# A nanobody against a DUF86 protein

The starting design is a 121-residue nanobody whose three binding loops, CDR1 to CDR3, rest on the helices of a DUF86 domain-containing protein from Gemmatimonadota. Every structure and binding verdict here comes from prediction, not measurement.

Target: MTSPESEARKALNRLLRAVEKSRREMESLAAAIRHAEGDDFPTDRYDEVADQLDFVTEFVHEEGRRLQNKILQAGGLEPGRVRRSST

Starting design: EVQLVESGGGTVQPGGSLRLSCEVSGTDFVILRMGWDRQAPGKQRELVATIRYTGSTNYADSVKGRFAISRDKDKNTVYLEMNNLKPEDTAVYYCDVEYWDFGEPQYLRSWGQGTQVTVSS

Structure prediction before any mutation:
């Protein structure tokens, strides 16, 4: 039986993967169309869409951080901080 | 987990310039925000500059107009261009990142080992 925190983390993990995949697919599409259209490529439209995806992605991240902090605070735990280890 | 490799520190005269770099590597992660902190001897660590996922930047008042943060999302690398350096900028500079770990799903924050910047005549 999984906890609500575990289910929220799984859902957020899937959402963040989907958002990352969407960004990569849009970049791939833009590249293919730019190759096919050359000087006719609508750079401003694609830049605008890329900016919009970045804003959506940041929103998902910020809401995900808020959810993580709220769940851990309710459980009496703070998110751990990880420093880079020397190896 | 991620590894951070900082470079570009050194000793310069007042008015000089340096460019710091920090490359973030690891398995299956995405960076939410990147930035630089610094700590001078006997002082508290302070935020110098950040760059958000959207590319929006924020700077400490003491460095505005002199420092410029930028990044390369594809290389997971953040840069700090420091111009018109002053003795007050002498500190250890730390790369500071927040990221999502897909392998062990959670947000984490990591700092590097730091790179020394010394501004002296």
């Amino acid at each position: 039986m999984t906890s609500p925190e575990s289910e929220a983390r799984k859902a957020l993990n899937r959402l963040l993967r989907a958002v990352e995949k969407s960004r990569r697919e849009m970049e791939s599409l833009a590249a293919a169309i730019r190759h096919a259209e050359g000087d006719d490529f609508p750079t401003d439209r694609y830049d605008e869409v890329a900016d919009q995806l970045d804003f959506v992605t940041e929103f998902v991240h910020e809401e995900g951080r808020r959810l993580q902090n709220k769940i851990l605070q309710a459980g009496g735990l703070e998110p751990g901080r990880v420093r880079r280890s020397s190896t | 987990e991620v590894q951070l490799v900082e470079s570009g520190g050194g000793t310069v005269q007042p008015g000089g310039s340096l460019r710091l770099s920090c490359e973030v590597s690891g398995t299956d992660f995405v960076i939410l925000r990147m930035g630089w902190d610094r700590q001078a001897p006997g002082k508290q660590r302070e935020l110098v500059a950040t760059i958000r996922y959207t590319g929006s930047t924020n700077y400490a008042d003491s460095v505005k107009g002199r420092f410029a943060i930028s990044r390369d999302k594809d290389k997971n690398t953040v840069y700090l261009e420091m111009n018109n350096l002053k003795p007050e900028d002498t500190a250890v500079y730390y790369c500071d990142v927040e990221y999502w770990d897909f392998g062990e799903p959670q947000y984490l924050r990591s700092w590097g080992q730091g790179t020394q910047v010394t501004v002296s005549s």

Numbering is sequential along each chain, not by an antibody scheme. In CDR1, the binder's Asp28 pairs with target Arg17. In CDR2, its Tyr53 lies between target Arg23 and Thr57. In CDR3, its Trp100 and Phe102 cover target Leu16, while its Tyr107 meets target His61.

Substituted residues always belong to the binder, and their contact partners to the target. The starting design is the first running best.

## The aromatic contacts on the helices

Problem: Tyr53 hydrogen-bonds to Glu20 and Arg23, Phe102 lies against Leu16 and Arg17, and Ser110 has no steady partner. Would you estimate that Y53T/F102W/S110F strengthens, weakens or preserves binding?

Solution: It weakens binding greatly, by this estimate, and no reliable pose emerges. Threonine may be too short to replace tyrosine, though the three effects cannot be separated.

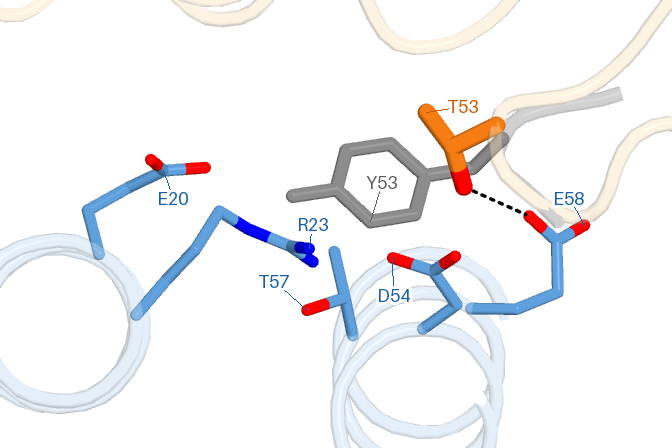
Y53T beside target Glu20, Arg23 and Thr57, with the old side chain gray, the new one orange and target residues blue. In every panel, a dashed line is a polar contact in that particular model; only those that persist from model to model count as bonds in the text.

Problem: Leu32 touches His61 and Arg65, Trp100 covers Leu12, Asn13 and Leu16, and Tyr107 hydrogen-bonds to His61. What does L32D/W100S/Y107H do to binding?

Solution: It severely impairs predicted binding. The nanobody's placement becomes uncertain, plausibly because so much nonpolar surface is removed.

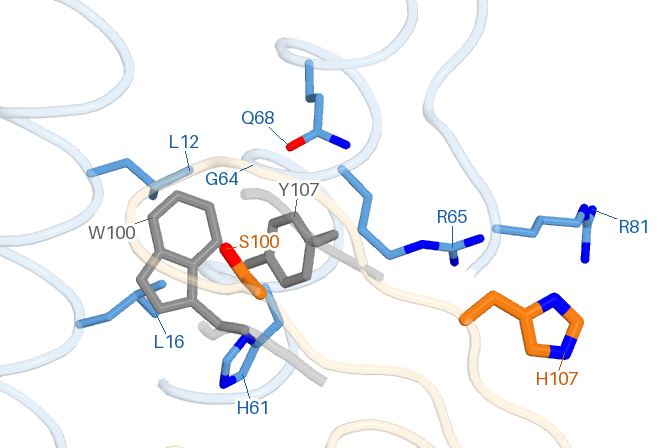
Y107H and W100S, laid onto the earlier pose near target Leu12, Leu16 and His61.

Problem: Phe102 rests on Leu16 and Arg17, and Tyr107 spans His61, Gly64, Arg65 and Gln68. Does F102Y/Y107I leave binding unchanged?

Solution: No, predicted binding falls steeply. Without a trustworthy pose, contacts cannot explain why.

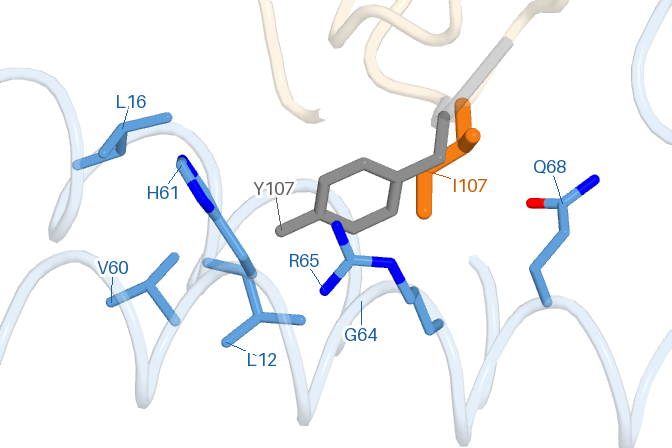
Y107I near target His61, Gly64, Arg65 and Gln68.

Problem: Glu98 in CDR3 forms a salt bridge with Arg65, and Tyr107 hydrogen-bonds to His61. Would E98R/Y107F likely compromise the binder's hold?

Solution: Yes, the modelled hold is far weaker. Arg98 puts a positive charge beside Arg65, and Phe107 keeps its packing but loses the bonds to His61. Repulsion and the missing hydroxyl may both contribute.

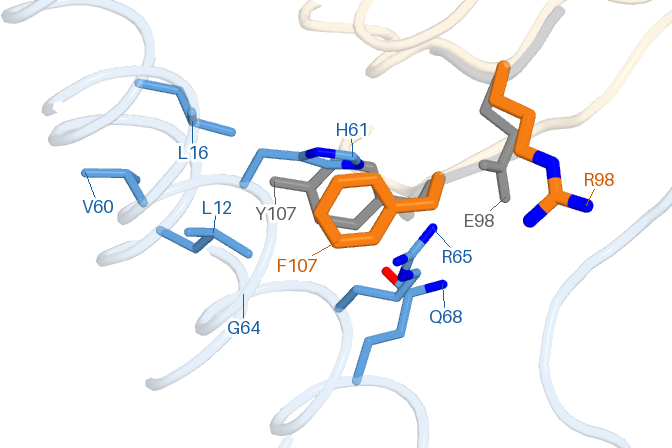
Y107F and E98R near target His61 and Arg65.

Problem: Tyr53 contacts Glu20, Asp54 and Glu58, Phe102 covers Leu16, and Arg109 grazes Arg81 and Val82. Which binds more tightly, Y53E/F102W/R109M or the running best?

Solution: The running best, by a wide predicted margin. The candidate finds no convincing placement, perhaps because Glu53 would face acidic neighbours.

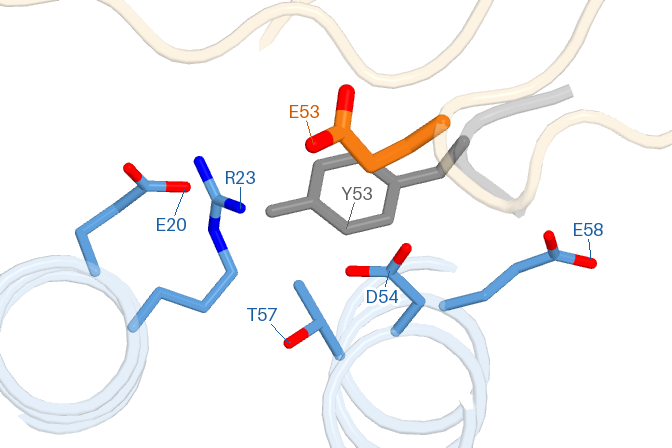
Y53E, laid onto the earlier pose among target Glu20, Asp54 and Glu58.

## CDR3 and the target's C-terminal loop

Problem: Trp100 covers Leu12 and Leu16 and hydrogen-bonds to Asn13, while Arg109 skims the target's loop. Does W100T/R109E strengthen, weaken or preserve binding?

Solution: It sharply weakens computed binding, leaving the pose unresolved. Threonine probably cannot cover the leucines as tryptophan does, though the charge reversal may also matter.

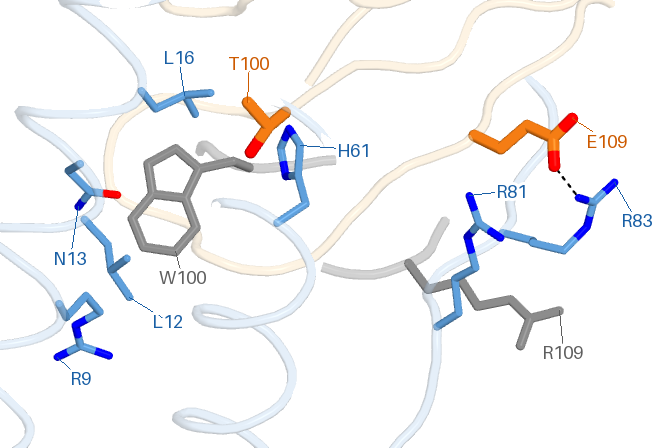
W100T and R109E with target Leu12, Leu16 and Arg81.

Problem: Pro105 touches Asn13 and bonds through its backbone to Arg9, while Leu108 brushes Gly80. What does P105E/L108F do to binding?

Solution: It enhances predicted binding, and both substitutions are carried forward. Glu105 still touches Asn13, Phe108 lies against Arg81 and Arg83, and the binder's Tyr99 and Asp101 also engage Arg83. A firmer grip on the loop may explain the gain.

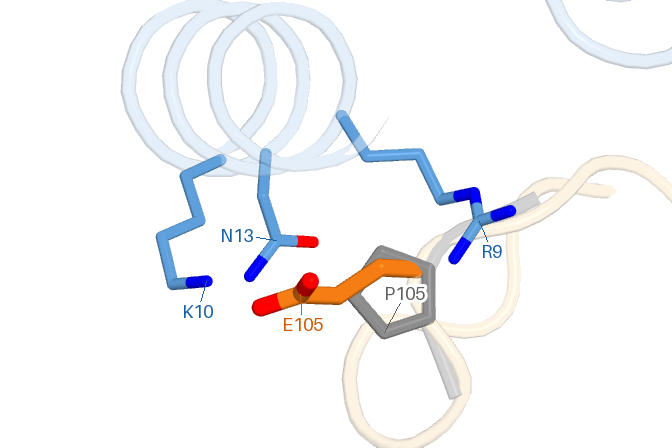
P105E near target Arg9, Lys10 and Asn13.

Problem: Tyr53 hydrogen-bonds to Glu20 and Arg23, Phe102 covers Leu16, and Ser110 now bonds to the backbone of Arg83. Does Y53T/F102N/S110T leave binding unchanged?

Solution: No, expected binding drops a long way. No dependable pose remains, possibly because two aromatic contacts disappear together.

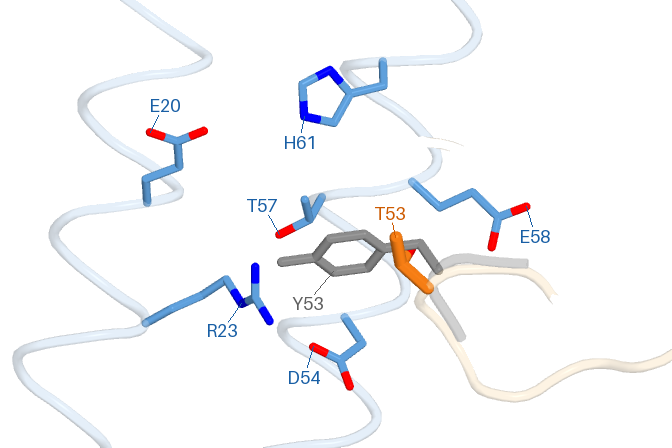
Y53T near target Glu20, Arg23 and Asp54.

Problem: Tyr99 hydrogen-bonds to Arg83, Trp100 covers Leu12 and Leu16, and Arg109 pairs backbones with Arg81 and Arg83. Would Y99D/W100Q/R109Y likely compromise the hold?

Solution: Yes, badly, according to the prediction. The binding arrangement is uncertain, but replacing two rings with polar groups probably costs packing.

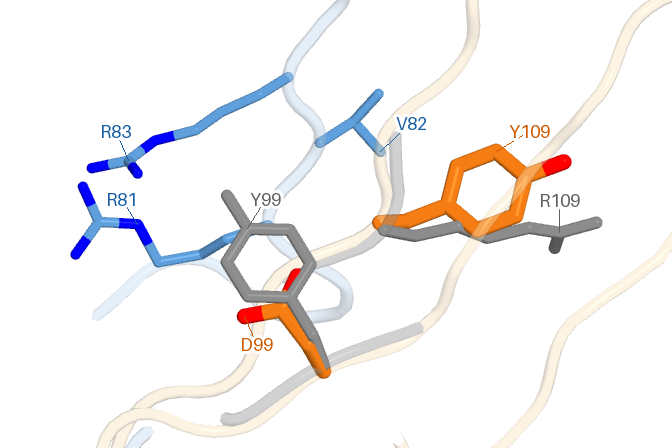
R109Y and Y99D, laid onto the earlier pose beside target Arg81, Val82 and Arg83.

Problem: Tyr99 bonds to Arg83, and Glu105 touches Asn13. Which binds more tightly, Y99W/E105H or the running best?

Solution: The running best is predicted to. His105 adds contact with Arg9, but Trp99 only grazes Arg83, and the binder's Tyr53 loses its bond to Glu20. The lost hydrogen bonds may outweigh the gains.

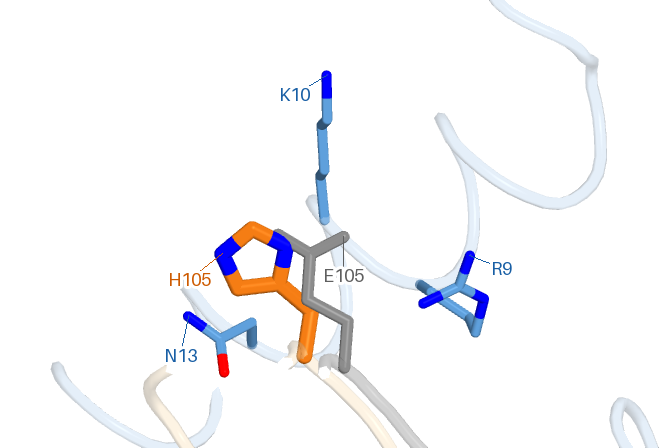
E105H near target Arg9, Lys10 and Asn13.

## The surface around target His61

Problem: Leu32 in CDR1 touches His61 and Arg65, and Ser110 bonds to the backbone of Arg83. Would you expect L32I/S110G to strengthen, weaken or preserve binding?

Solution: It weakens binding, by this estimate. Ile32 retains only His61, and Gly110 loses the hydrogen bond. Either loss could be responsible.

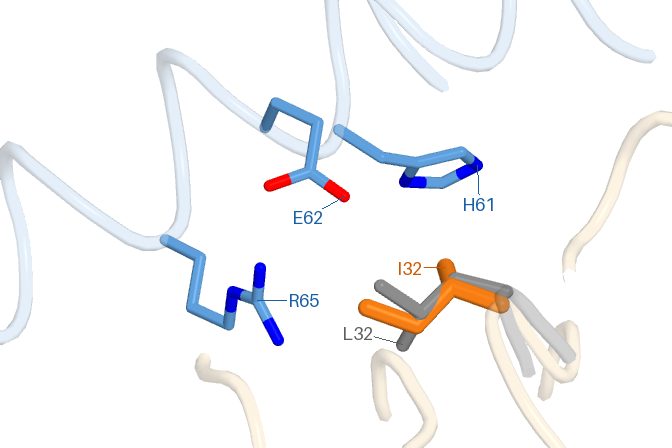
L32I near target His61, Glu62 and Arg65.

Problem: Leu32 touches His61 and Arg65, Gln106 hydrogen-bonds to Arg81, and Tyr107 to His61. What does L32F/Q106W/Y107I do to binding?

Solution: It enhances modelled binding and becomes the running best. Phe32 reaches Leu16, Thr57, Val60 and His61, while Trp106 settles against Arg9, Gln68, Ile71 and Leu72. Ile107 gives up His61 but keeps Gly64, Arg65 and the backbone bond to Gln68. Broader nonpolar packing probably pays for the lost bonds. Y107I also appears in a much poorer candidate, so its companions seem to matter.

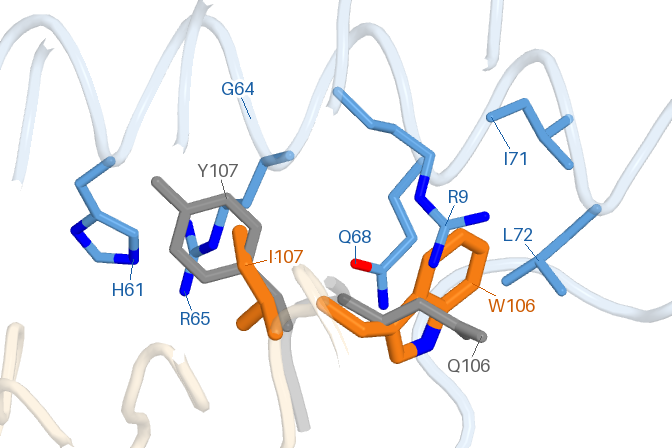
Y107I and Q106W with target Arg65, Gln68, Ile71 and Leu72.

## The helical face and the loop together

Problem: Arg52 in CDR2 forms salt bridges with Glu58 and Glu62, while Arg109 touches Val82 and pairs backbones with Arg83. Does R52L/R109T leave binding unchanged?

Solution: Yes, predicted binding is about the same, and neither substitution is kept. Leu52 has no steady partner, while Thr109 pairs backbones with Val82 and Arg84. The bridges may be dispensable, or new loop contacts may compensate.

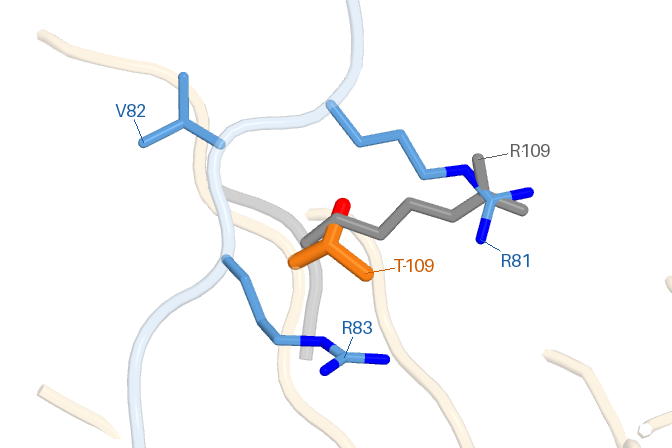
R109T beside target Arg81, Val82 and Arg83.

Problem: The binder's Thr54 rests on target Asp54, Phe55 and Glu58, and its Arg109 holds Val82 and Arg83. Would T54Q/R109T likely compromise the hold?

Solution: Unlikely; the computed hold is similar, and the running best stands. Both positions largely disengage, perhaps offset by the binder's Glu104 and Trp106 reaching target Pro79.

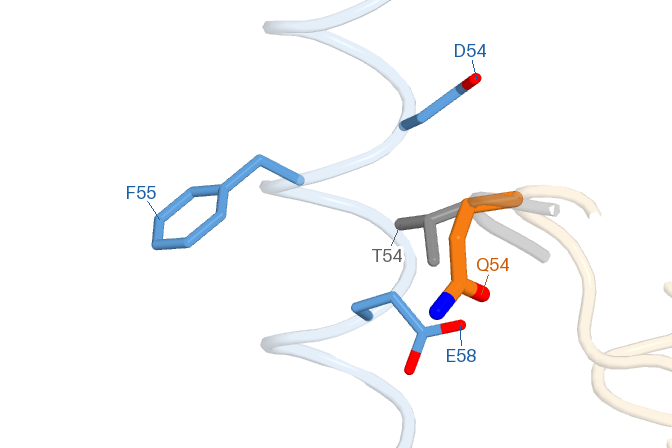
T54Q near target Asp54, Phe55 and Glu58.

Problem: Phe32 fits against Leu16, Thr57, Val60 and His61, and Ser110 bonds to the backbone of Arg83. Which binds more tightly, F32W/S110G or the running best?

Solution: The running best, by far, in the prediction. Trp32 keeps His61 but shifts to Glu62 and Arg65, suggesting it is too bulky for the nonpolar patch. Gly110 also loses its hydrogen bond, so either could contribute.

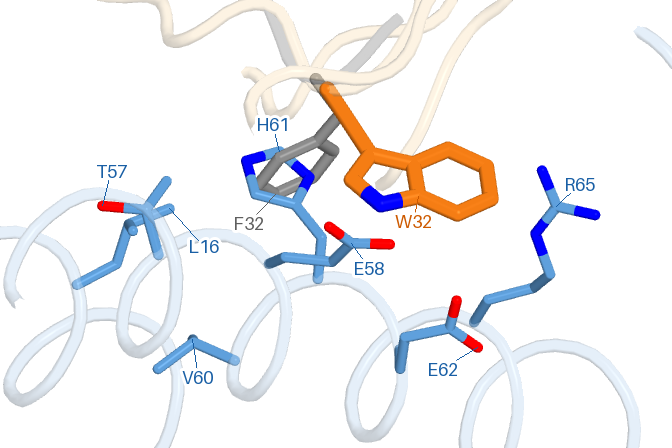
F32W among target Leu16, Val60, His61 and Arg65.

Problem: Asp28 forms a salt bridge with Arg17, and Thr54 touches target Asp54, Phe55 and Glu58. Does D28G/T54G strengthen, weaken or preserve binding?

Solution: It roughly preserves binding, by this estimate, and is not adopted. The bridge disappears, but the binder's Gly54 and Tyr53 make backbone hydrogen bonds to Glu58, which may compensate.

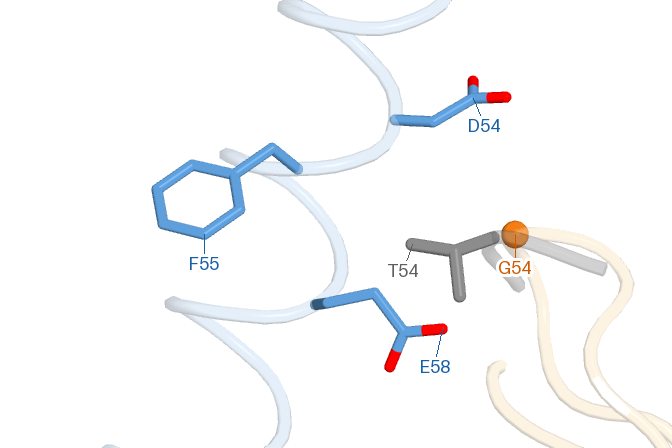
T54G near target Asp54, Phe55 and Glu58.

Problem: Phe29 in CDR1 has no steady partner, while Arg109 touches Val82 and pairs backbones with Arg83. What does F29S/R109W do to binding?

Solution: It enhances predicted binding, and both substitutions are kept. Ser29 also lacks a partner. Trp109 lies against Arg81 and pairs backbones with Val82 and Arg84, while the binder's Asp96 gains a salt bridge to Arg81. A neutral ring may suit this arginine-rich loop better than another positive charge, though F29S could contribute indirectly.

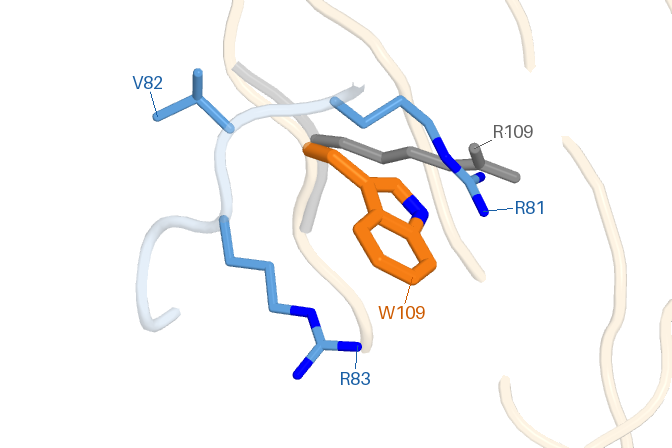
R109W beside target Arg81, Val82 and Arg83.

## What this target wants

The best design overall carries F29S/L32F/P105E/Q106W/Y107I/L108F/R109W. It has a confidently modelled interface and is predicted to bind far better than the start.

Final design: EVQLVESGGGTVQPGGSLRLSCEVSGTDSVIFRMGWDRQAPGKQRELVATIRYTGSTNYADSVKGRFAISRDKDKNTVYLEMNNLKPEDTAVYYCDVEYWDFGEEWIFWSWGQGTQVTVSS

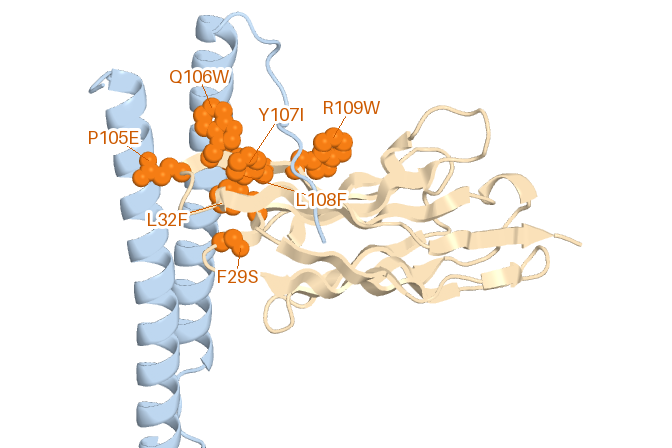
The final complex, with the target pale blue, the binder pale orange and side chains that differ from the start as orange spheres.

Every candidate changes several residues, so preferences at single positions are inferences. On the helices, the predictions favor keeping the binder's Tyr53, Trp100 and Phe102, with Phe32 against target Leu16 and Val60, and Trp106 against target Ile71 and Leu72. They favor an acidic residue at binder position 98, facing Arg65, and accept Ile107 alongside Phe32 and Trp106.

Along the target's basic loop, they favor aromatics at binder positions 108 and 109, hydrogen bonds from Tyr99 and Ser110, and salt bridges from Asp96 and Asp101. Binder positions 28, 52 and 54 appear more tolerant.

The predictions argue against replacing the binder's rings at 53 and 100 with smaller polar groups, and against combinations with a positive charge at 98, tryptophan at 32 or glycine at 110.